Researcher: The target is a DUF1850 domain-containing protein from Bacillota, possibly just one domain of it.
Target sequence: MIIAAAVVVLPRSGYYLTLRNRDTGEVYARYKMGEGDRFSVTFIHSVNKYPLTDTYEIENKTIYVEETTYCSFGAGVQTELNPGETLSKVYIDRPDYQGWAMVIGNIHQDRTNVGYIVGTVSDHVLNVNGEDVSLRDLCGKNAPVRFNYEFWLV
Starting 81-residue minibinder: SNEFFAGYSPEELGKMLKQIVNIVKYDPEGPTVDVPKRVVKLLIRALRDHPEEIQKLKDEDEKSREIIEELMKEVEEEENQ

This is the structural model for those sequences.
Amino acid sequence: MIIAAAVVVLPRSGYYLTLRNRDTGEVYARYKMGEGDRFSVTFIHSVNKYPLTDTYEIENKTIYVEETTYCSFGAGVQTELNPGETLSKVYIDRPDYQGWAMVIGNIHQDRTNVGYIVGTVSDHVLNVNGEDVSLRDLCGKNAPVRFNYEFWLV
Amino acid sequence: SNEFFAGYSPEELGKMLKQIVNIVKYDPEGPTVDVPKRVVKLLIRALRDHPEEIQKLKDEDEKSREIIEELMKEVEEEENQ
Repeated sequence: MIIAAAVVVLPRSGYYLTLRNRDTGEVYARYKMGEGDRFSVTFIHSVNKYPLTDTYEIENKTIYVEETTYCSFGAGVQTELNPGETLSKVYIDRPDYQGWAMVIGNIHQDRTNVGYIVGTVSDHVLNVNGEDVSLRDLCGKNAPVRFNYEFWLV
Repeated sequence: SNEFFAGYSPEELGKMLKQIVNIVKYDPEGPTVDVPKRVVKLLIRALRDHPEEIQKLKDEDEKSREIIEELMKEVEEEENQ
């Protein structure tokens, strides 16, 4: 009975998407997320100079990459890439890109070591819980950021 | 022959090939590492009748040549199964 009461009075306890410095373990932020929730990271590819977006989903307490979007790469009729994976197109109307983009969807690959090095020239932008978050502002330029999905008692 | 790329000129497909090869070349440890390689193979198939466009990219640098030659070999193996 005591354990059940303690759980009820700690409403912020639960599973979080946590952003950490890969090398030091410093926690930059936590975002409460549940099964089926998605987050994405968008950045400008340093050589191609076009936006690239990776989209992730929480499934079975695990981060899966589900979609990737390549701007400046428009393509034709929808097809299947691998069994179950889709190759399609979408029109992107962004300040930094207006045009067709190639979308590879239903990737469904485990990404227990999701990480990025935050850009020094262009930003990495996290979209989580409906909000855009500048990783440059949150973590600093050139920060080695690791994403984990983990339980927190807060 | 690939419907996904229908309506693009060989030159446009060659530019697309270059962009995706750059992703393979510069982000080999990325979260979607196998996905760009599969797209390169699709573009290699689409450019089957235009080997000159693939050759242009192979001639640009050694690393692009290595990536393309490896993936062309994989395409050939997959078509012989």
How does the binder sit?

Modeller: Its opening loop lays Phe4 and Tyr8 near target Gly74 and Ala75. Its first helix covers target Asn48, Tyr70 and Phe73, a connecting loop reaches target Arg111, and its second helix rests on target Leu81, Met102 and Ile104. All structures and binding outcomes here are computed, not measured. Each trial modifies the template, the best design so far.

Researcher: Which way does Glu3→Arg/Phe5→His push binding?

Modeller: Downward, by prediction, with no reliable pose. In the opening loop, Glu3 only grazes target Val77 and Phe5 has no steady partner, so the contacts don't explain the drop.

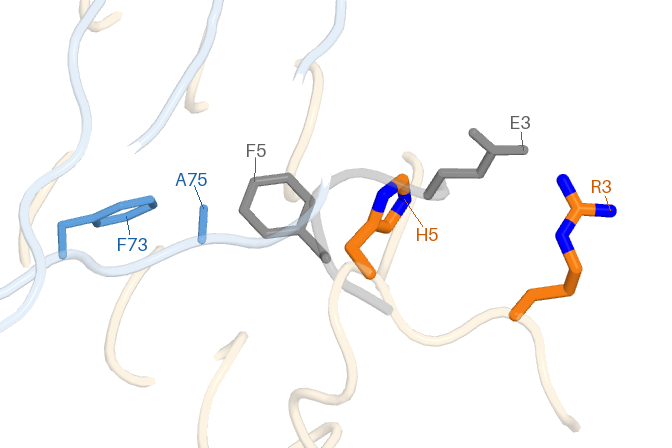
Glu3→Arg/Phe5→His overlaid on the template's pose near target Phe73 and Ala75, with old side chains gray, new ones orange and target residues blue. Throughout, dashed lines are the polar contacts of just the one model drawn; the text counts only contacts that most of the models share.

Researcher: Is Asp27→Glu affinity-enhancing, affinity-reducing or neutral?

Modeller: Neutral, as modelled. Asp27, in the connecting loop, brushes target His45. The longer glutamate rests against both His45 and Phe43, without evident benefit.

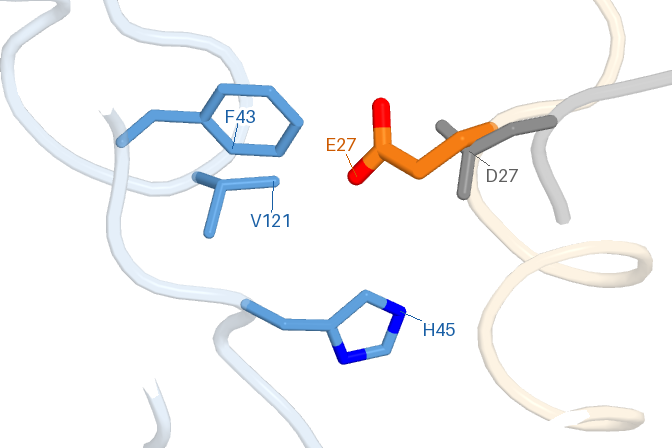
Asp27→Glu beside target Phe43 and His45.

Researcher: What happens to binding with Phe4→Met/Ile20→Thr?

Modeller: It is predicted to deteriorate, and the placement becomes uncertain. Phe4 nestles against target Leu87 and Met102, while first-helix Ile20 meets target Tyr70 and Phe73. Losing either the ring or isoleucine's nonpolar bulk could be responsible.

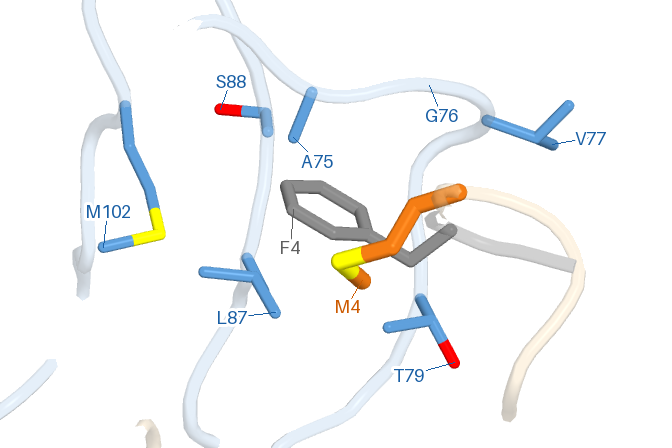
Phe4→Met overlaid on the template's pose near target Ala75, Leu87 and Met102.

Researcher: I only want improvements. Does Phe5→Trp/Ile23→Met/Pro31→Tyr qualify?

Modeller: It doesn't; predicted binding falls, leaving no trustworthy pose. Ile23, on the first helix, touches target Leu52 and Tyr70. Pro31 meets target Tyr56, and its backbone hydrogen-bonds to target Arg111. Replacing proline may loosen the connecting loop, but all three mutations are suspects.

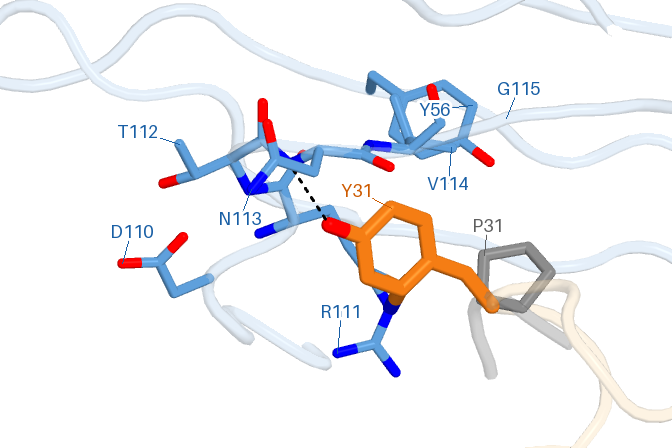
Pro31→Tyr near target Tyr56 and Arg111.

Researcher: Is binding lost with Met16→Leu?

Modeller: No, it is predicted to be preserved. Both side chains reach target Phe73 from the first helix, so either seems to supply enough nonpolar surface. The template is unchanged.

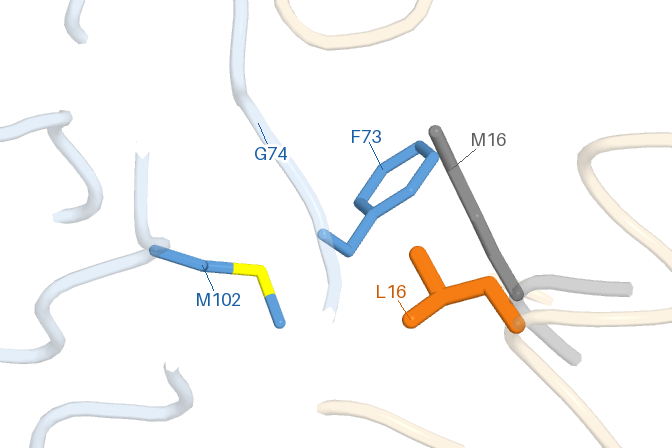
Met16→Leu beside target Phe73.

Researcher: In which direction does Gln19→Leu/Pro36→Arg move binding?

Modeller: Nowhere; the prediction stays put. On the first helix, Leu19 gives up glutamine's hydrogen bond to target Ser72 but touches target Phe73. On the second, Pro36 skims target Tyr70, whereas Arg36 leans on it and forms a salt bridge with target Asp54. Gains and losses may cancel.

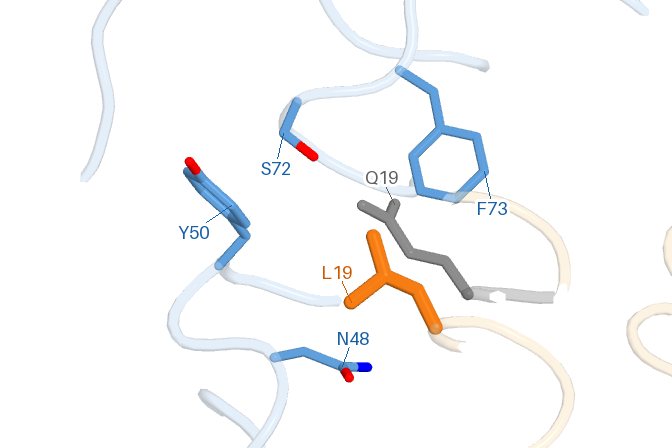
Gln19→Leu near target Asn48, Ser72 and Phe73.

Researcher: How would you classify Ile20→Arg/Ile23→Glu/Arg38→Lys?

Modeller: Strongly affinity-reducing in the prediction, with no dependable pose. Charges replace two isoleucines that cover target Leu52, Tyr70 and Phe73, and burying charge is costly. Lysine may also imperfectly replace second-helix Arg38 in its salt bridge with target Glu85.

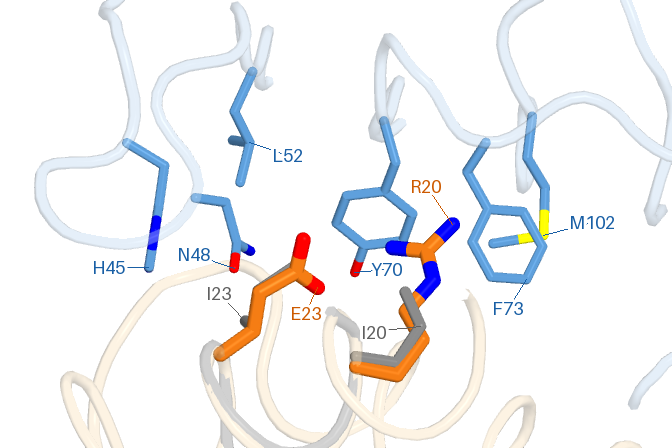
Ile20→Arg/Ile23→Glu overlaid on the template's pose near target Leu52, Tyr70 and Phe73.

Researcher: What becomes of binding with Tyr8→Leu/Gln19→Asn?

Modeller: It is expected to deteriorate sharply, and the pose is unresolved. Tyr8 hydrogen-bonds to the backbone of target Gly74 and Ala75, which leucine's side chain cannot do. Asn19 also has less reach than the glutamine bonding to target Ser72. Their effects can't be separated.

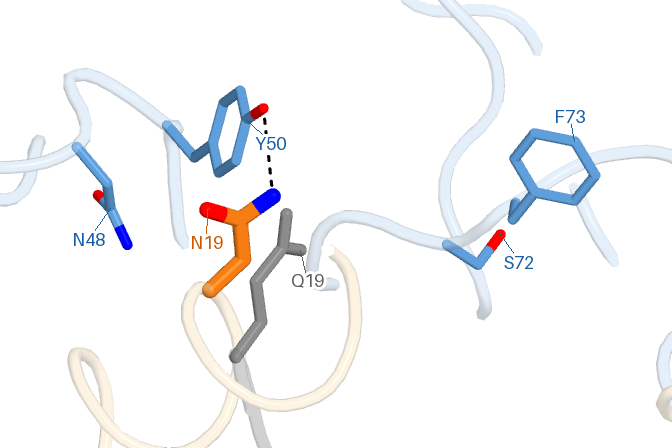
Gln19→Asn near target Asn48, Tyr50 and Ser72.

Researcher: Does Pro31→Glu/Arg38→Tyr/Leu43→Tyr qualify as an improvement?

Modeller: It doesn't; predicted binding drops steeply, without a credible pose. The connecting loop loses its rigid proline, and position 38 loses the charge paired with target Glu85. Second-helix Leu43 has no steady partner, so its part is unclear.

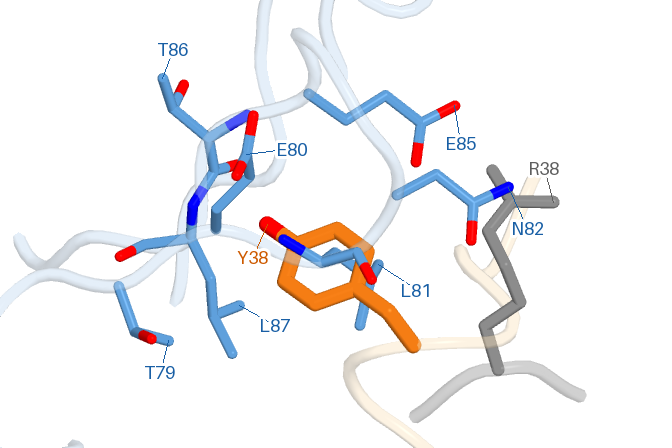
Arg38→Tyr overlaid on the template's pose near target Leu81, Asn82 and Glu85.

Researcher: Does Val39→Phe/Leu43→Val cost binding?

Modeller: Yes, modelled binding declines and the placement is unsure. Val39, on the second helix, fits against target Met102 and Ile104, where a ring may be too bulky. Valine at 43 could also weaken that helix.

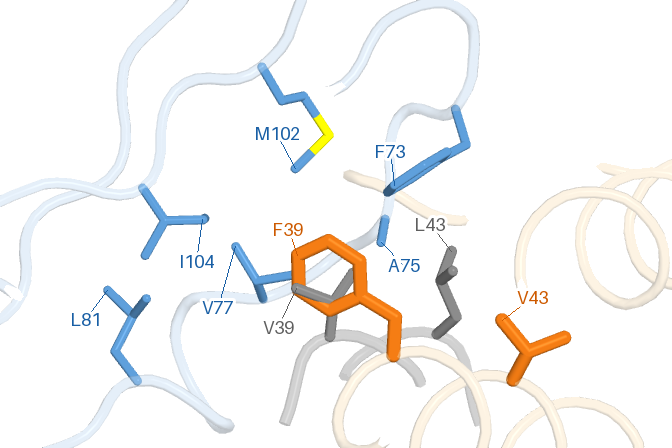
Val39→Phe/Leu43→Val near target Met102 and Ile104.

Researcher: Which way does Gly30→His push binding?

Modeller: Far upward, by prediction. Gly30, in the connecting loop, makes no steady contact. Histidine lies against target Phe43 and Tyr116 and hydrogen-bonds to target Asp54, so a polar ring appears to suit this partly aromatic, partly acidic spot. Binder Thr32 also bonds to Asp54, and binder Asp34 pairs with target Arg111. This becomes the template.

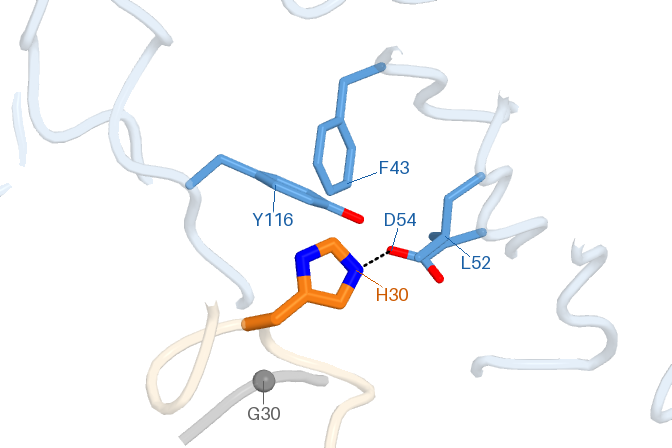
Gly30→His among target Phe43, Leu52, Asp54 and Tyr116.

Researcher: Is Arg38→Glu enhancing, reducing or neutral?

Modeller: Strongly affinity-reducing, as computed, with no reliable pose. Arg38 rests on target Leu81 and pairs with target Glu85. Reversing its charge probably turns attraction into repulsion, and here no other mutation shares the blame.

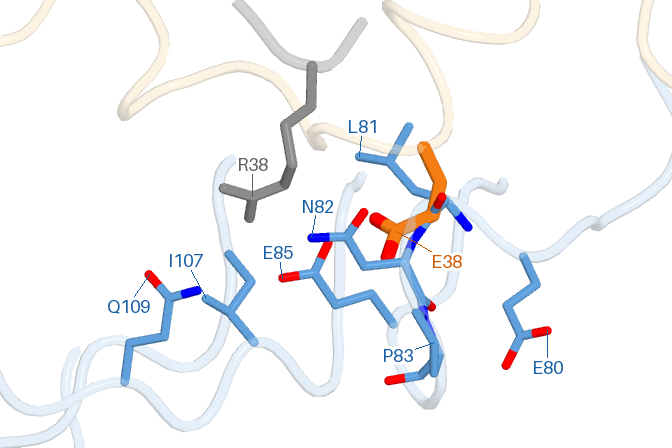
Arg38→Glu overlaid on the template's pose near target Leu81 and Glu85.

Researcher: What happens with Asp27→Ala/Val35→Thr/Leu42→Asn?

Modeller: Predicted binding deteriorates greatly, and the binder shifts. Ala27 loses the hydrogen bond to target His45. On the second helix, Thr35 leaves target Ile104 for Tyr70, and Asn42 leaves target Leu81 to bond with Thr79. Binder Phe4 also slips off target Leu87 and Met102. Polar side chains may hold this greasy stretch poorly.

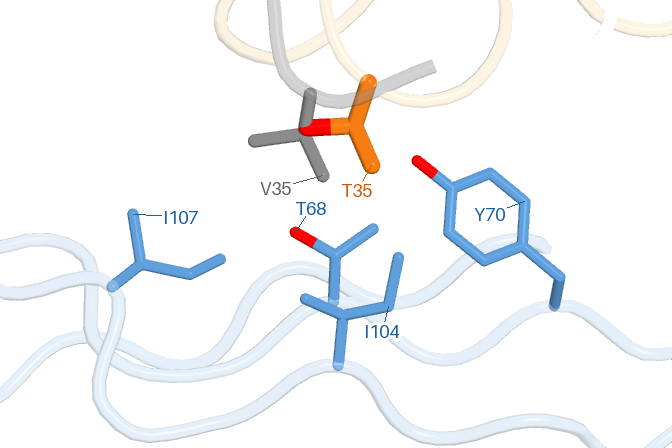
Val35→Thr near target Tyr70, Ile104 and Ile107.

Researcher: Would Phe4→Arg/Arg38→Thr qualify as a gain?

Modeller: It wouldn't; predicted binding plunges and no pose is convincing. A charge replaces the ring lying against target Leu87 and Met102, while threonine cannot form the salt bridge to target Glu85. Either could be enough.

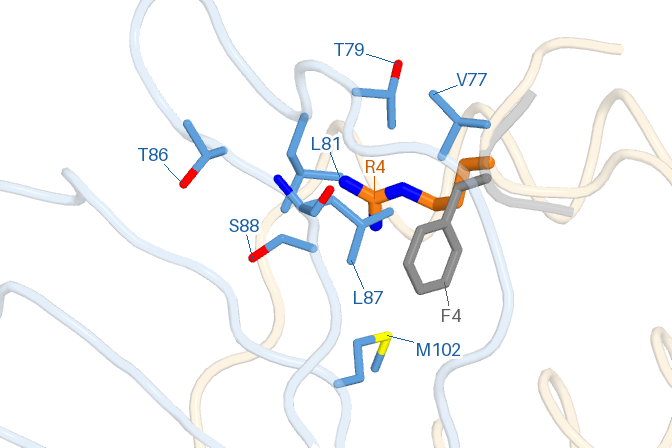
Phe4→Arg overlaid on the template's pose near target Leu87, Ser88 and Met102.

Researcher: Is binding lost with Gln19→Glu/Pro36→Leu?

Modeller: No, a gain is predicted. In this template Gln19 touches target Asn48 and Phe73. Glu19 keeps those contacts and hydrogen-bonds to target Tyr70 and Ser72, whose hydroxyls suit a carboxylate. Leu36 trades proline's contact with Tyr70 for glancing ones with target Leu52, Met102 and Ile104. Glutamate looks the likelier contributor, though it isn't tested alone. Both enter the template.

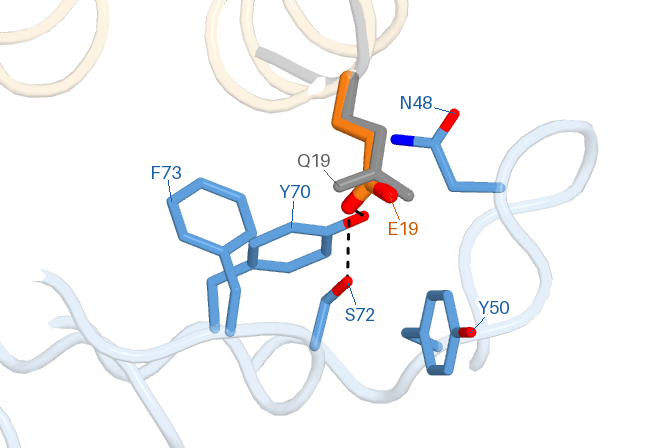
Gln19→Glu among target Asn48, Tyr70, Ser72 and Phe73.

Researcher: Where does Phe4→Leu/Phe5→Ala/Glu19→Asp take binding?

Modeller: Nowhere much, by prediction. Asp19 retains the hydrogen bonds to target Tyr70 and Ser72, with less packing. Leu4 loses the contacts with target Leu87 and Ser88, and Ala5 gives up only a faint touch on target Ala75. The ring at 4 therefore seems dispensable in this combination.

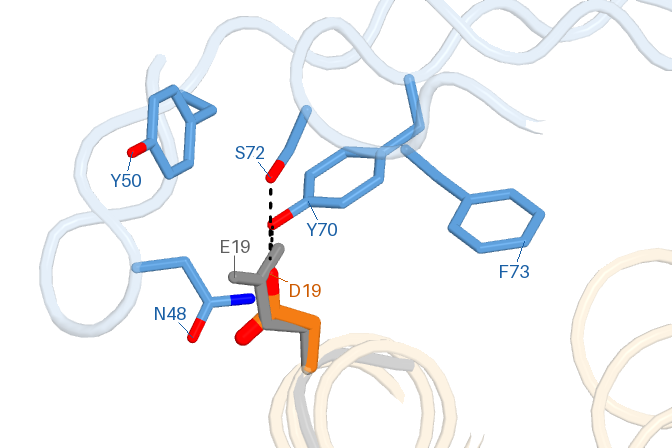
Glu19→Asp near target Tyr70 and Ser72.

Researcher: How do you classify Glu3→Asp/Asn22→Asp/Ile23→Phe?

Modeller: Affinity-reducing, as modelled. Asp3 settles against target Val77, but on the first helix Asp22 loses asparagine's hydrogen bond to target Asn48, and Phe23 leaves target Tyr70 for Phe43. Binder Asp27 also loses its bond to target His45, so the larger ring may be displacing its neighbours.

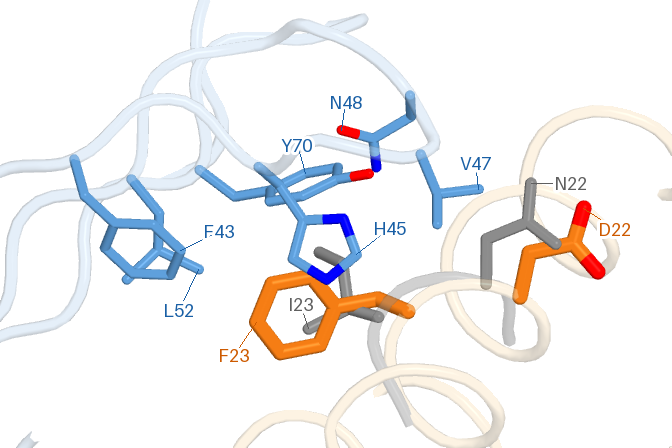
Ile23→Phe/Asn22→Asp near target Phe43, His45, Asn48 and Tyr70.

Researcher: What happens to binding with Phe5→Leu/Tyr26→Trp?

Modeller: It is expected to stay level. Trp26, on the first helix, keeps tyrosine's contact with target Val47 and adds His45, while Leu5 has no steady partner. The extra ring surface brings no apparent advantage, so the template stands.

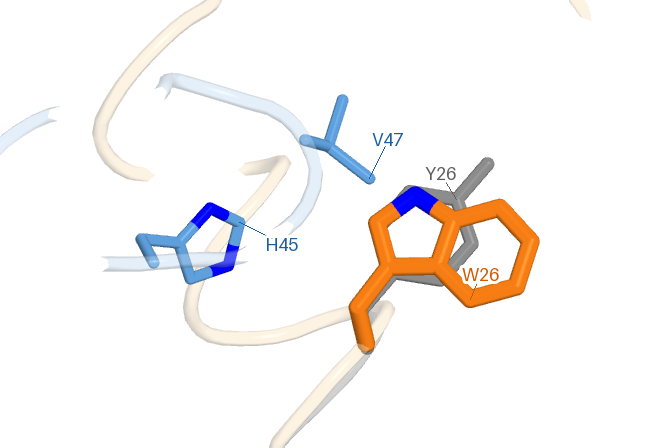
Tyr26→Trp beside target His45 and Val47.

Researcher: Does Tyr8→Arg/Leu36→Trp/Val40→Thr qualify as an improvement?

Modeller: It qualifies; predicted binding goes up. Where Leu36 makes only light contact, tryptophan spreads across target Thr68, Thr69, Tyr70 and Ile104 and hydrogen-bonds to Thr68. Arg8 preserves tyrosine's bond to the backbone of target Gly74, and second-helix position 40 has no steady contact either way. Tryptophan plausibly fills unused space, though no variant isolates it. All three are kept.

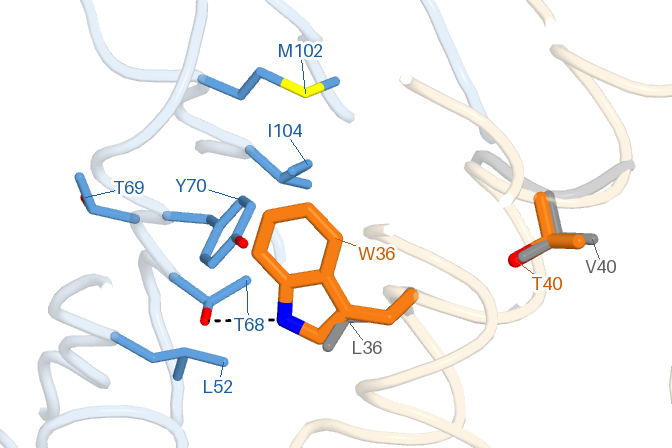
Leu36→Trp/Val40→Thr near target Thr68, Tyr70 and Ile104.

Researcher: Which design is best overall?

Modeller: That one, carrying Tyr8→Arg/Gln19→Glu/Gly30→His/Pro36→Trp/Val40→Thr relative to the start. It is predicted to bind far better, with a confidently modelled interface.
Final sequence: SNEFFAGRSPEELGKMLKEIVNIVKYDPEHPTVDVWKRVTKLLIRALRDHPEEIQKLKDEDEKSREIIEELMKEVEEEENQ

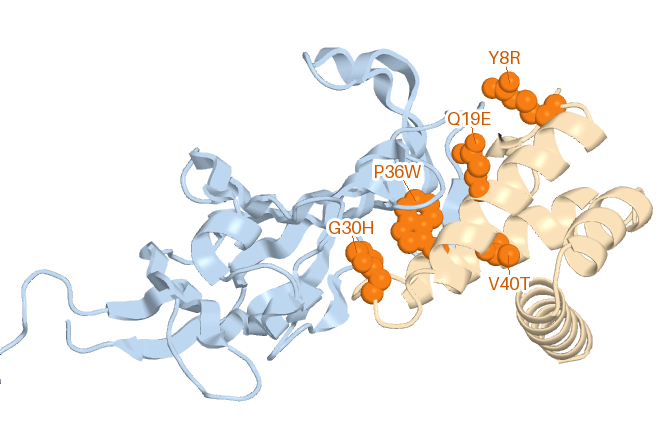
The final complex, with the target pale blue, the binder pale orange and side chains that differ from the start as orange spheres.

Researcher: What does this target want from a binder?

Modeller: The clearest predictions favor histidine at binder position 30, between target Phe43, Asp54 and Tyr116, and arginine at 38, facing target Glu85. With less certainty, because they come from combined mutations, they favor an acid at 19 for target Tyr70 and Ser72, tryptophan at 36 beside target Thr68, and a hydrogen-bond donor at 8 for the backbone of target Gly74.

Around these, the favored binder keeps nonpolar side chains at 4, 16, 20, 23, 35, 39 and 42, along with Asn22 and Pro31. Positions 16, 26 and 27 tolerate the similar replacements tried. Above all, the predictions argue against an acid at 38. They also caution against charged or polar groups on the nonpolar contacts, and against bulky rings at 23 or 39.